A computed minibinder against a bacterial response regulator, one trial at a time

The residue to watch first was an arginine, long and positively charged, on a helical face of the target. A binder could offer it an acid, to pair with its charge, or a nonpolar side chain, to lie against its carbon chain. The target was a bacterial response regulator, from the family of proteins that help bacteria turn signals into responses, and the sequence used here may be only one domain of it.

Target sequence: MKRSKKISVVMHKLLIAKGMDGFTVVEARNACLSKDGISSDLHDARKQIYRQILRYEKKSWLRCEGTGQQKRYFKTEIFTNTLNLGKPLASIESTDFKSTFKTLSQERSKYQGELEISVGEIEEYKTLMNRFPSIKSKLFPLMKQSRAQSAQLLGKINVLTNVLEMLKEDIQKC

That arginine is R108. Around it, all in helices, lay a mixed surface: the acids E116, E123 and E165, the bases K126, K144 and R147, and nonpolar residues such as L115, V119, I122, L154 and I157.

The binder was a 65-residue minibinder that met this surface with two helices, called helix 1 and helix 2 below.

Starting design: DDREFEIEYLERFLRQAEKLAERFKREAENADDEEEKKRLERLYRILKRLADIIEELIEEEKRKQ

The predicted pose of the binder on its target:
């Protein structure tokens, strides 16, 4: 069960997320070497990928050209139409992508709230320093701490925004 | 030297805040969900407030000369 799901996700990433077309078995294997559900042994990984390629070929989702080690596999109109019809493959990938996208979106929202707090702190420290110059030297380091916190949160939000956009584009290419 | 480093740091901070604010403004304009649109617009406003603060800090640092 878990092995089947992980292999389906890997094939979806290969064909849809990375957009590979016209590939050999070795090229497909090399693209998947670090993925869950794929053996770290090169020979076993090749066999795993080849079995999936054959399944997709049997469904007419892939076609091949060439012979032997130079066989190249291409996506067909049937594969493209299947994605547009919302078939089970899309359902499996939708679960993983939706879960990751939702989790990272929630984390970004959490950092957004933290950023709003730290920005408000900077604003209030500046107000107090203007109102009470005699304690400005004690307040300035505290304002700089809140400013440093805002910088960290900005960095986290920026990274999460980049990742969320990447995930959204990969989903939409389907 | 410390002042020049601080100004460079703040200018990079400002550029990152402005870049991200523009991104959220565009995402908000294209959002289908009204709750997500409101969330993005709020984040845009927070980043604009931060950018204004950073600009003030840069000007203050430059005036110390």
């Amino acid at each position: 069960m878990k092995r089947s799901k992980k292999i389906s996700v890997v094939m979806h990433k290969l064909l849809i997320a990375k957009g590979m077309d016209g590939f050999t078995v070795v090229e497909a294997r090399n693209a998947c070497l670090s993925k869950d559900g794929i053996s770290s042994d090169l020979h076993d990984a090749r066999k795993q990928i080849y079995r999936q390629i054959l399944r997709y070929e049997k469904k007419s989702w892939l076609r091949c050209e060439g012979t032997g080690q130079q066989k190249r596999y291409f996506k067909t109109e049937i594969f493209t139409n299947t994605l547009n019809l919302g078939k089970p493959l899309a359902s499996i990938e939708s679960t993983d992508f939706k879960s990751t996208f939702k989790t990272l979106s929630q984390e970004r929202s959490k950092y957004q709230g933290e950023l709003e707090i730290s920005v408000g702190e900077i604003e209030e420290y500046k107000t107090l320093m203007n109102r009470f110059p005699s304690i400005k030297s004690k307040l300035f380091p505290l304002m700089k701490q809140s400013r440093a916190q805002s910088a960290q949160l900005l960095g986290k939000i920026n990274v999460l925004t980049n990742v969320l956009e990447m995930l959204k584009e990969d989903i939409q290419k389907c | 030297d410390d002042r020049e480093f601080e100004i460079e740091y703040l200018e990079r901070f400002l550029r990152q805040a402005e870049k991200l604010a523009e991104r959220f403004k565009r995402e908000a304009e294209n959002a289908d969900d009204e709750e997500e649109k409101k969330r993005l617009e709020r984040l845009y406003r927070i980043l604009k407030r931060l950018a204004d603060i950073i600009e003030e800090l840069i000007e203050e640092e430059k005036r110390k000369q």

In the starting model, helix 1 of the binder placed E6 and L10 at target R147, F13 against S150, A151 and L154, L20 and F24 near I157, and R23 beside N162 and E165. Both E27 and E36 paired with R108. Helix 2 ran R42, L43, I46, R49, L50, I53, E56, L57 and E60 along the rest of the site. Structures and outcomes alike were computed, not measured: each verdict on binding came from scoring the interface of a predicted structure. Each trial below was compared with the current lead, which at first was this starting design.

Trial 1 was L43Y, on helix 2 of the binder. Predicted affinity increased, and Y43 was carried forward. The leucine had rested on Q112 and I157 of the target. The tyrosine kept Q112, exchanged I157 for S109, and formed a hydrogen bond to S109. Elsewhere, E36 lost its salt bridge with R108 and R39 lost a backbone hydrogen bond to Q112. A likely reason for the gain is that tyrosine combines a broad ring with a polar group, which suits a spot lined by serine and glutamine.

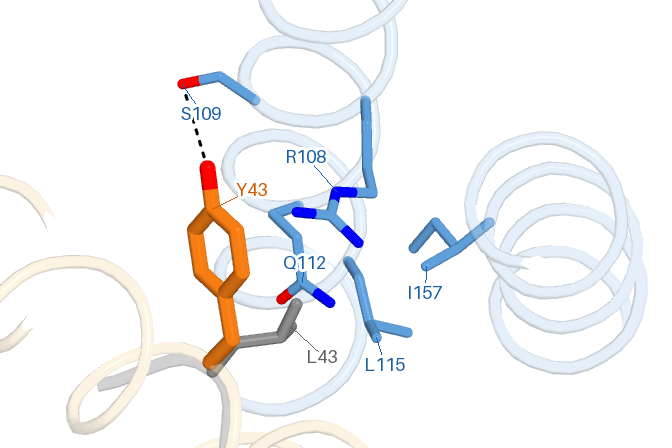
Close-up of L43Y with target residues R108, S109, Q112, L115 and I157; the old side chain is gray, the new one orange and the target blue. In every panel, a dashed line is a polar contact in that particular model; some don't hold up in repeat predictions, and the text doesn't count them.

Trial 2 combined F13H on helix 1 with R42K + I46L + L50D on helix 2. Predicted affinity decreased, so the current lead stayed. H13 still met S150 and A151 but no longer reached L154. K42 made only slight contact with E116, where R42 had formed a salt bridge. L46 actually gained neighbors, adding Q112 and V119 to L115 and E116. D50 stayed against V119, and a charged side chain facing a nonpolar valine is one plausible cost, though the four substitutions were not separated.

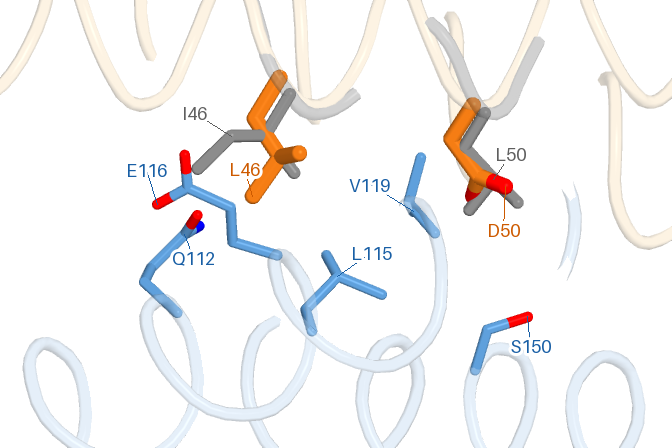
Close-up of I46L and L50D with target residues Q112, L115, E116, V119 and S150.

Trial 3 was E6D + L20W on helix 1 and Y43E + I46K on helix 2. Predicted affinity decreased sharply, and none of the four was kept. In the lead, E6 paired with R147, L20 sat among L154, I157, N158 and T161, Y43 met S109 and Q112, and I46 lay on L115 and E116. The new model did not settle into a trustworthy arrangement, so there were no reliable new contacts to compare. Placing charges at 43 and 46, where a ring and a nonpolar chain had been, may have contributed.

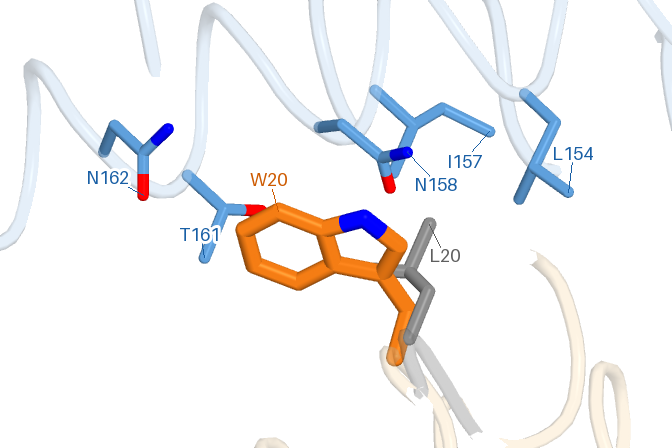
Close-up of L20W with target residues L154, I157, N158, T161 and N162.

Trial 4 was R15K, on helix 1. Predicted affinity was essentially unchanged, and R15 stayed in the lead. Neither the arginine nor the lysine had a steady contact with the target. Both carry a positive charge, so a swap away from the interface would be expected to matter little.

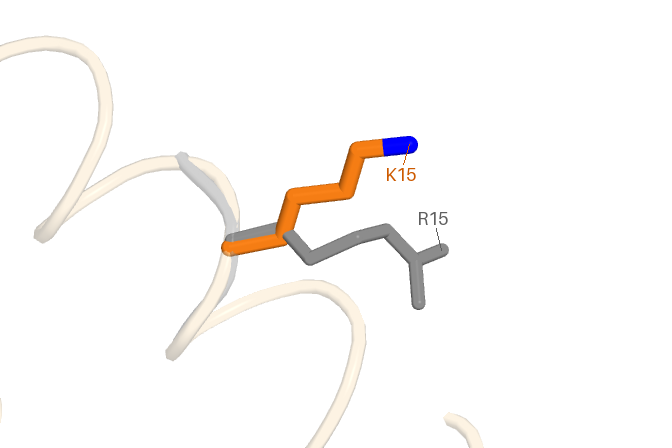
Close-up of R15K, where no target residue is close enough to be drawn.

Trial 5 brought together L20I + R23L on helix 1 and L40Y + R49K on helix 2. There was a large decrease in predicted affinity, and the lead was retained. R23 had hydrogen-bonded to N158 and N162 and formed a salt bridge with E165; L23 kept only a contact with T161. I20 lost T161, while Y40 gained a hydrogen bond to R108. K49 held its salt bridge with E123 but lost the one with E116. F24 also let go of I157, and E27 of R108. The loss of positive charge opposite E165 is a reasonable suspect, but only one of several.

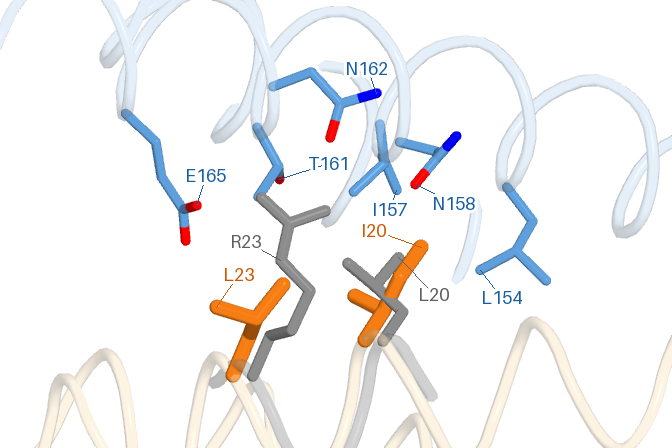
Close-up of L20I and R23L with target residues L154, I157, N158, T161, N162 and E165.

Trial 6 was R42Q, on helix 2. Predicted affinity held level, and R42 stayed. The arginine's salt bridge with E116 disappeared, leaving the uncharged glutamine in only slight contact with that acid. Since this substitution was made alone, the inference is fairly direct: in the prediction, this particular charge pair added little.

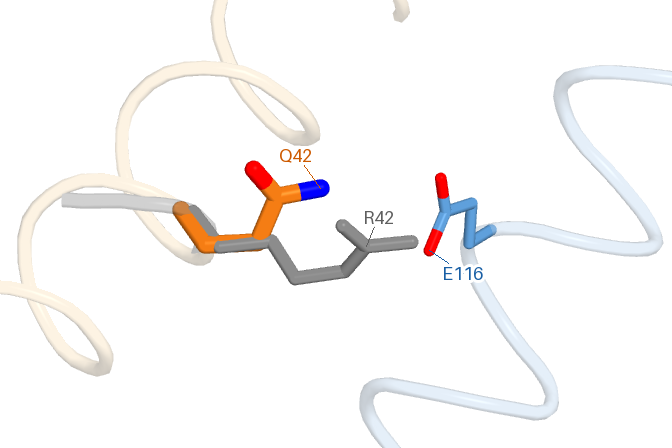
Close-up of R42Q with target residue E116.

Trial 7 was Q16A + L20S + R23K + F24I, all on helix 1. Taken together, they left predicted affinity about where it was, and the lead did not change. A16 had the same faint contact with L154 and N158 as Q16. S20 gave up its nonpolar neighbors for a hydrogen bond to N158. K23 kept both the hydrogen bond to N162 and the salt bridge with E165, while I24 touched R108 only lightly, and Q112 and T161 likewise. Y43 lost its bond to S109 but gained L115 and I157. Keeping a positive charge at 23 may have helped the set hold up.

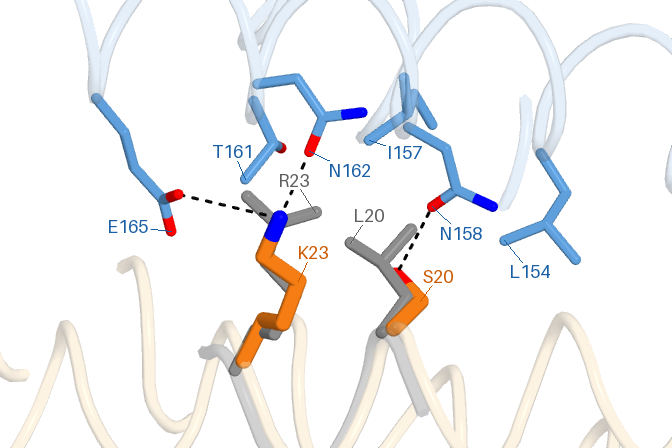
Close-up of R23K and L20S with target residues L154, I157, N158, T161, N162 and E165.

Trial 8 paired L10F + F24Y on helix 1 with L50P + E60L on helix 2. Predicted affinity fell a long way, and the lead stood. F10 still lay against R147, and Y24 kept R108 and added a hydrogen bond to Q112, but lost I157. P50 remained near V119. L60 had no steady contact, where E60 had paired with K126. Proline fits poorly inside a helix, so L50P may have disturbed helix 2, although the combination cannot prove it.

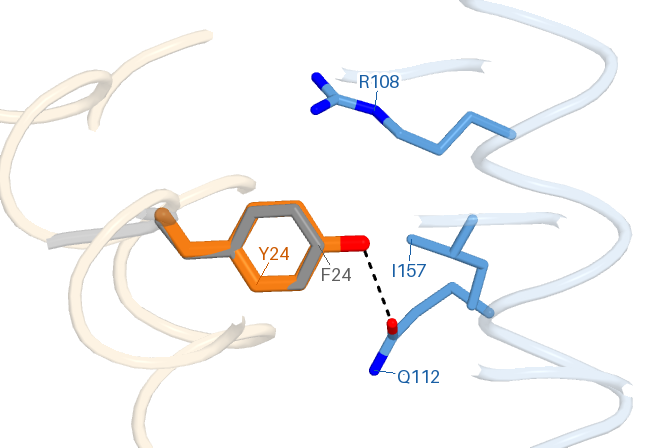
Close-up of F24Y, with the old binder laid onto the new pose and target residues R108, Q112 and I157 drawn.

Trial 9 was L10I, on helix 1. No real change in predicted affinity followed, and L10 was kept. Both side chains rested on R147. Around them, E27 lost its salt bridge with R108 and Y43 its hydrogen bond to S109, while F13 gained R147, I53 gained K126 and Y43 gained R108. Leucine and isoleucine are equal in size and both nonpolar, which probably explains the tie.

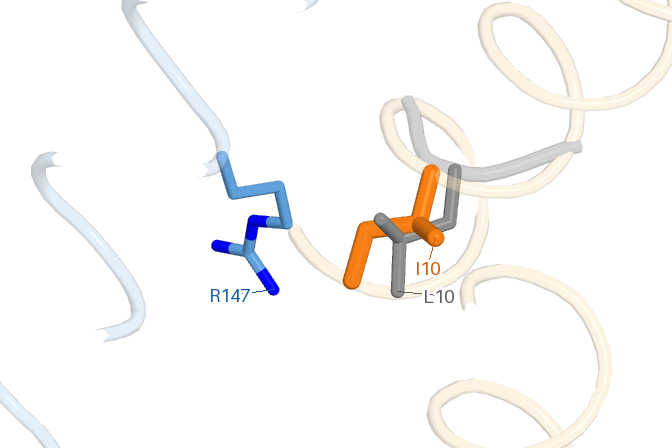
Close-up of L10I with target residue R147.

Trial 10 was I46G, on helix 2. Predicted affinity was again about the same, and I46 remained. The isoleucine had lain on L115 and E116; glycine, with no side chain to offer, was left only brushing Q112 and E116. Nearby, the backbone of Y43 hydrogen-bonded to Q112, L50 picked up L115 and I53 picked up K126, while R49 lost E116. Those new neighbors may have made up for the missing side chain.

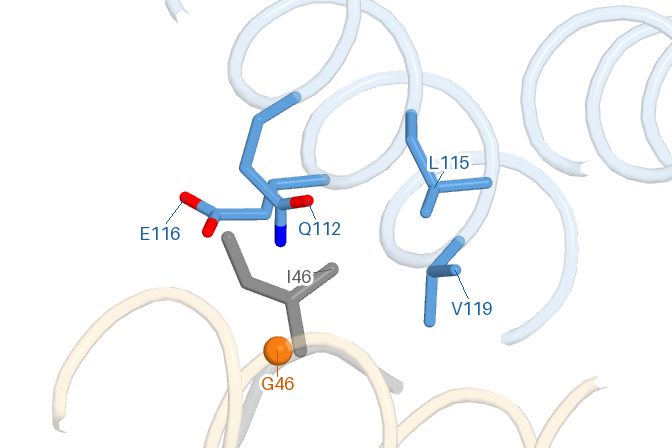
Close-up of I46G with target residues Q112, L115, E116 and V119.

Trial 11 was E36K + R39E + I53F + L57D, all on helix 2. Predicted affinity increased, and all four were carried forward with Y43. The isoleucine at 53 had met I122 and E123; F53 met those and also V119 and K126. L57 had rested on M143, whereas D57 formed salt bridges with K126 and R147. E39, like R39, only grazed S109, and K36 came close to R108, a pairing of like charges that should not help. An acid between two bases and a larger ring beside nonpolar residues are both sensible sources of the gain, but the four were never tested apart.

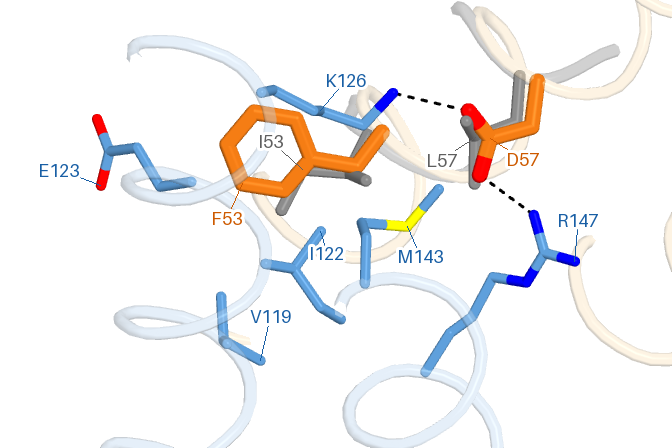
Close-up of I53F and L57D with target residues V119, I122, E123, K126, M143 and R147.

Trial 12 was E6Q + L20Q on helix 1 and L40Q + R49H on helix 2. Predicted affinity did not move appreciably, and the lead remained as it was. Q6 lost the salt bridge with R147, and H49 kept just a light contact with V119 after losing E123. Q20 stayed against L154 and I157 and added a hydrogen bond to T161. Position 40 made only marginal contact with R108 either way. Glutamine's ability to form that polar contact at 20 may have offset some of the lost charge pairing.

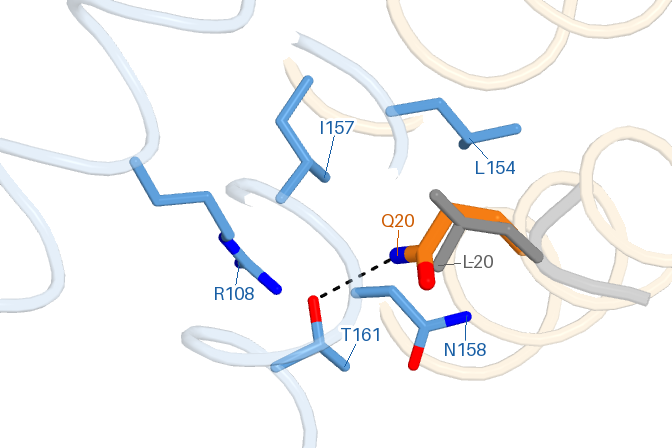
Close-up of L20Q with target residues R108, L154, I157, N158 and T161.

Trial 13 was E39I + R42V + Y43W + L50T, on helix 2. Predicted affinity decreased, and none was adopted. W43 gained R108 and kept S109 and Q112 as neighbors, but the hydrogen bond to S109 was gone. V42 no longer paired with E116, I39 had no steady contact, and T50 kept V119 while losing S150. Threonine is smaller and more polar than leucine, which may have weakened the contact at 50; the share of each substitution is unknown.

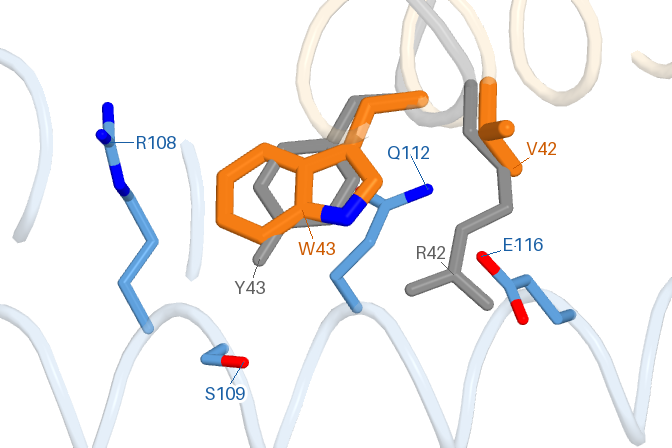
Close-up of Y43W and R42V with target residues R108, S109, Q112 and E116.

Trial 14 joined L10D + Q16L + L20I on helix 1 to E56D on helix 2. This set lowered predicted affinity, and the lead was left alone. D10 formed a salt bridge with R147, but E6 lost its own to the same arginine. L16 settled more firmly on L154 and N158, and I20 traded I157 for N158. D56 lost the salt bridge that E56 had made with K126. Aspartate is shorter than glutamate, so reduced reach at 56 is one possible reason among the four changes.

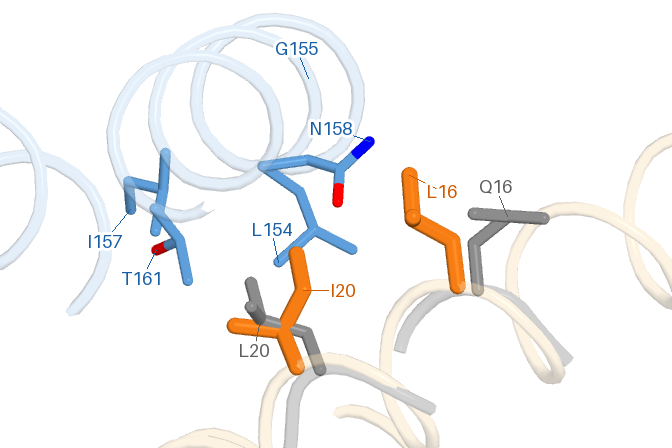
Close-up of L20I and Q16L with target residues L154, G155, I157, N158 and T161.

Trial 15 was F13A + L20F + E27A on helix 1 and L47M on helix 2. The decrease in predicted affinity was large, and the lead stayed put. F13 had covered R147, S150, A151 and L154; A13 had only a trace of contact with L154. F20 moved from L154 and I157 to N158 and T161. A27 lost the salt bridge with R108, while M47 added L154 and I157 to L115. Alanine is much too small to replace a phenylalanine ring, a likely part of the loss, though not an isolated one.

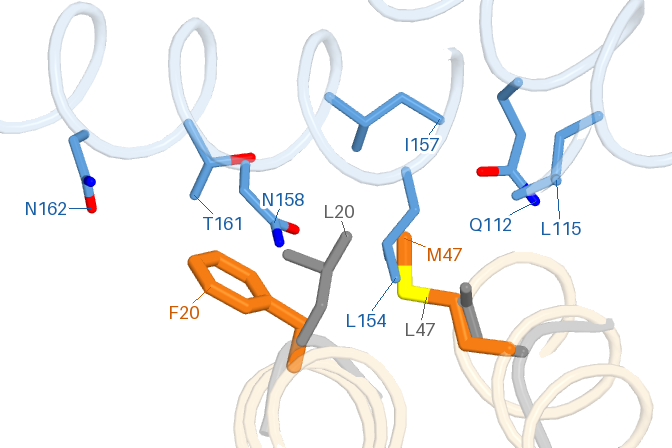
Close-up of L20F and L47M with target residues Q112, L115, L154, I157, N158, T161 and N162.

Trial 16 was I46V, on helix 2. Predicted affinity stayed level, and I46 was retained. Both side chains lay against E116 and V119. Valine is slightly smaller but equally nonpolar, so a near tie is what one would expect.

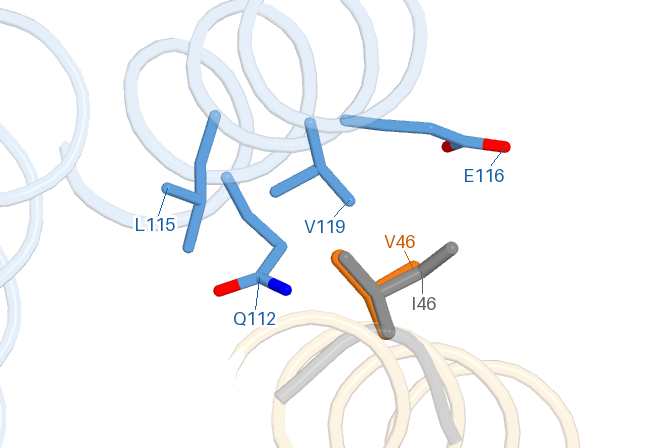
Close-up of I46V with target residues Q112, L115, E116 and V119.

Trial 17 was F13W + L20I on helix 1 and K36W + Y43N on helix 2. Predicted affinity decreased markedly, and the lead was unchanged. W13 kept R147, S150 and A151 but not L154. I20 exchanged I157 for N158, and L10 lost R147. W36 replaced a like-charge approach to R108 with faint contact at S105, R108 and S109. N43 lost the hydrogen bond to S109, though its backbone bonded to Q112. The contacts show scattered losses but do not fully account for so large a drop.

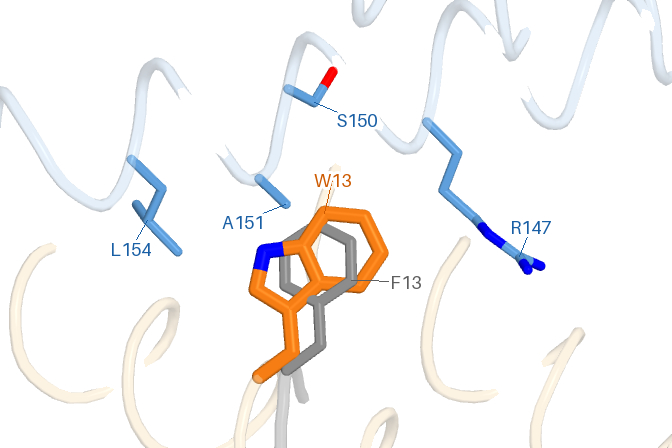
Close-up of F13W with target residues R147, S150, A151 and L154.

Trial 18 was Y43L, on helix 2. Predicted affinity decreased, and Y43 stayed in the lead. This put the original leucine back amid the later substitutions. L43 still met Q112 but lost the hydrogen bond to S109, and K36 was no longer close to R108. Leucine has no polar group for the serine, which probably explains the drop, in keeping with trial 1.

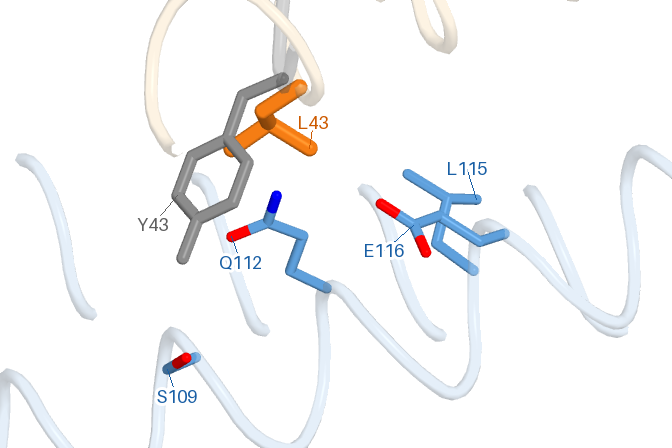
Close-up of Y43L with target residues S109, Q112, L115 and E116.

Trial 19 was Q16E, on helix 1. Predicted affinity was much the same, and Q16 was kept. Glutamine and glutamate are similar in size, and each made only slight contact with L154 and N158. The added negative charge had no strong partner there, which may be why it made little difference.

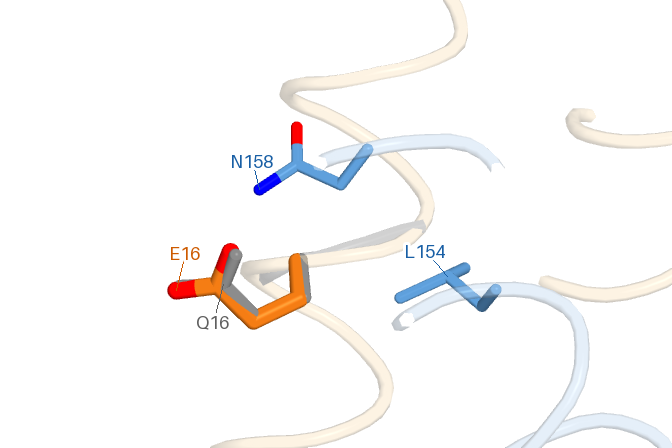
Close-up of Q16E with target residues L154 and N158.

With the trials complete, the best design was the lead from trial 11: the starting sequence with L43Y + E36K + R39E + I53F + L57D. Compared with the start, its predicted affinity increased greatly.

Final design: DDREFEIEYLERFLRQAEKLAERFKREAENADDEEKKKELERYYRILKRLADFIEEDIEEEKRKQ

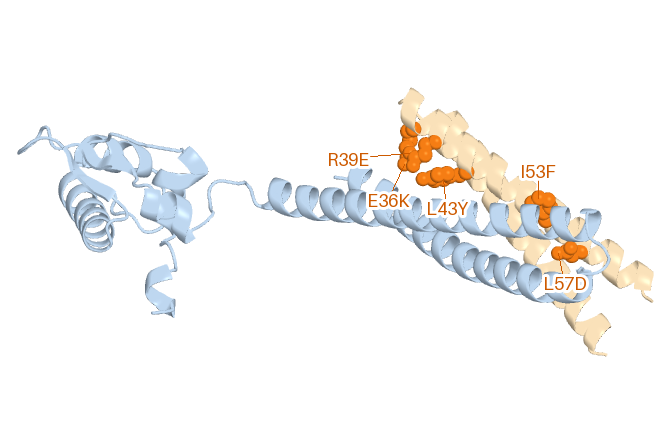
The whole final complex, with the target pale blue, the binder pale orange and the side chains that differ from the start shown as orange spheres.

What did this target seem to want from a binder? The clearest answer was at binder position 43, beside S109 and Q112, where the predictions favored tyrosine over leucine in two separate backgrounds. Its hydrogen bond to S109 is a plausible reason but not a complete one, because that bond was also absent in trials 7 and 9, where predicted affinity held. Tryptophan, glutamate and asparagine appeared there only in sets that did worse.

At the other end of helix 2, the predictions favored F53 against V119, I122, E123 and K126, together with D57 between K126 and R147. They arrived with K36 and E39, so the credit is shared. K36 sits near R108 with the same charge, and should not be read as a lesson in itself.

On helix 1, F13 looked worth keeping as a large nonpolar ring over S150, A151 and L154: histidine, alanine and tryptophan all came in sets that lost predicted affinity. Position 10 accepted either leucine or isoleucine against R147. At 23, a positive charge facing E165 seemed sensible, since lysine was tolerated within a set and leucine belonged to one that fell sharply. Position 20 was harder to read. Serine and glutamine appeared in sets that held level, while isoleucine, phenylalanine and tryptophan appeared in sets that fell.

Some positions asked for little. Glutamine served as well as arginine at 42, and glycine or valine as well as isoleucine at 46, each tested alone. Position 50 is best left as leucine, since aspartate, proline and threonine all came with losses, though never alone. In short, the predictions favor tyrosine near S109, nonpolar bulk over the nonpolar patches and acids near K126 and R147, and they advise caution about proline within the helix or a charge placed against V119.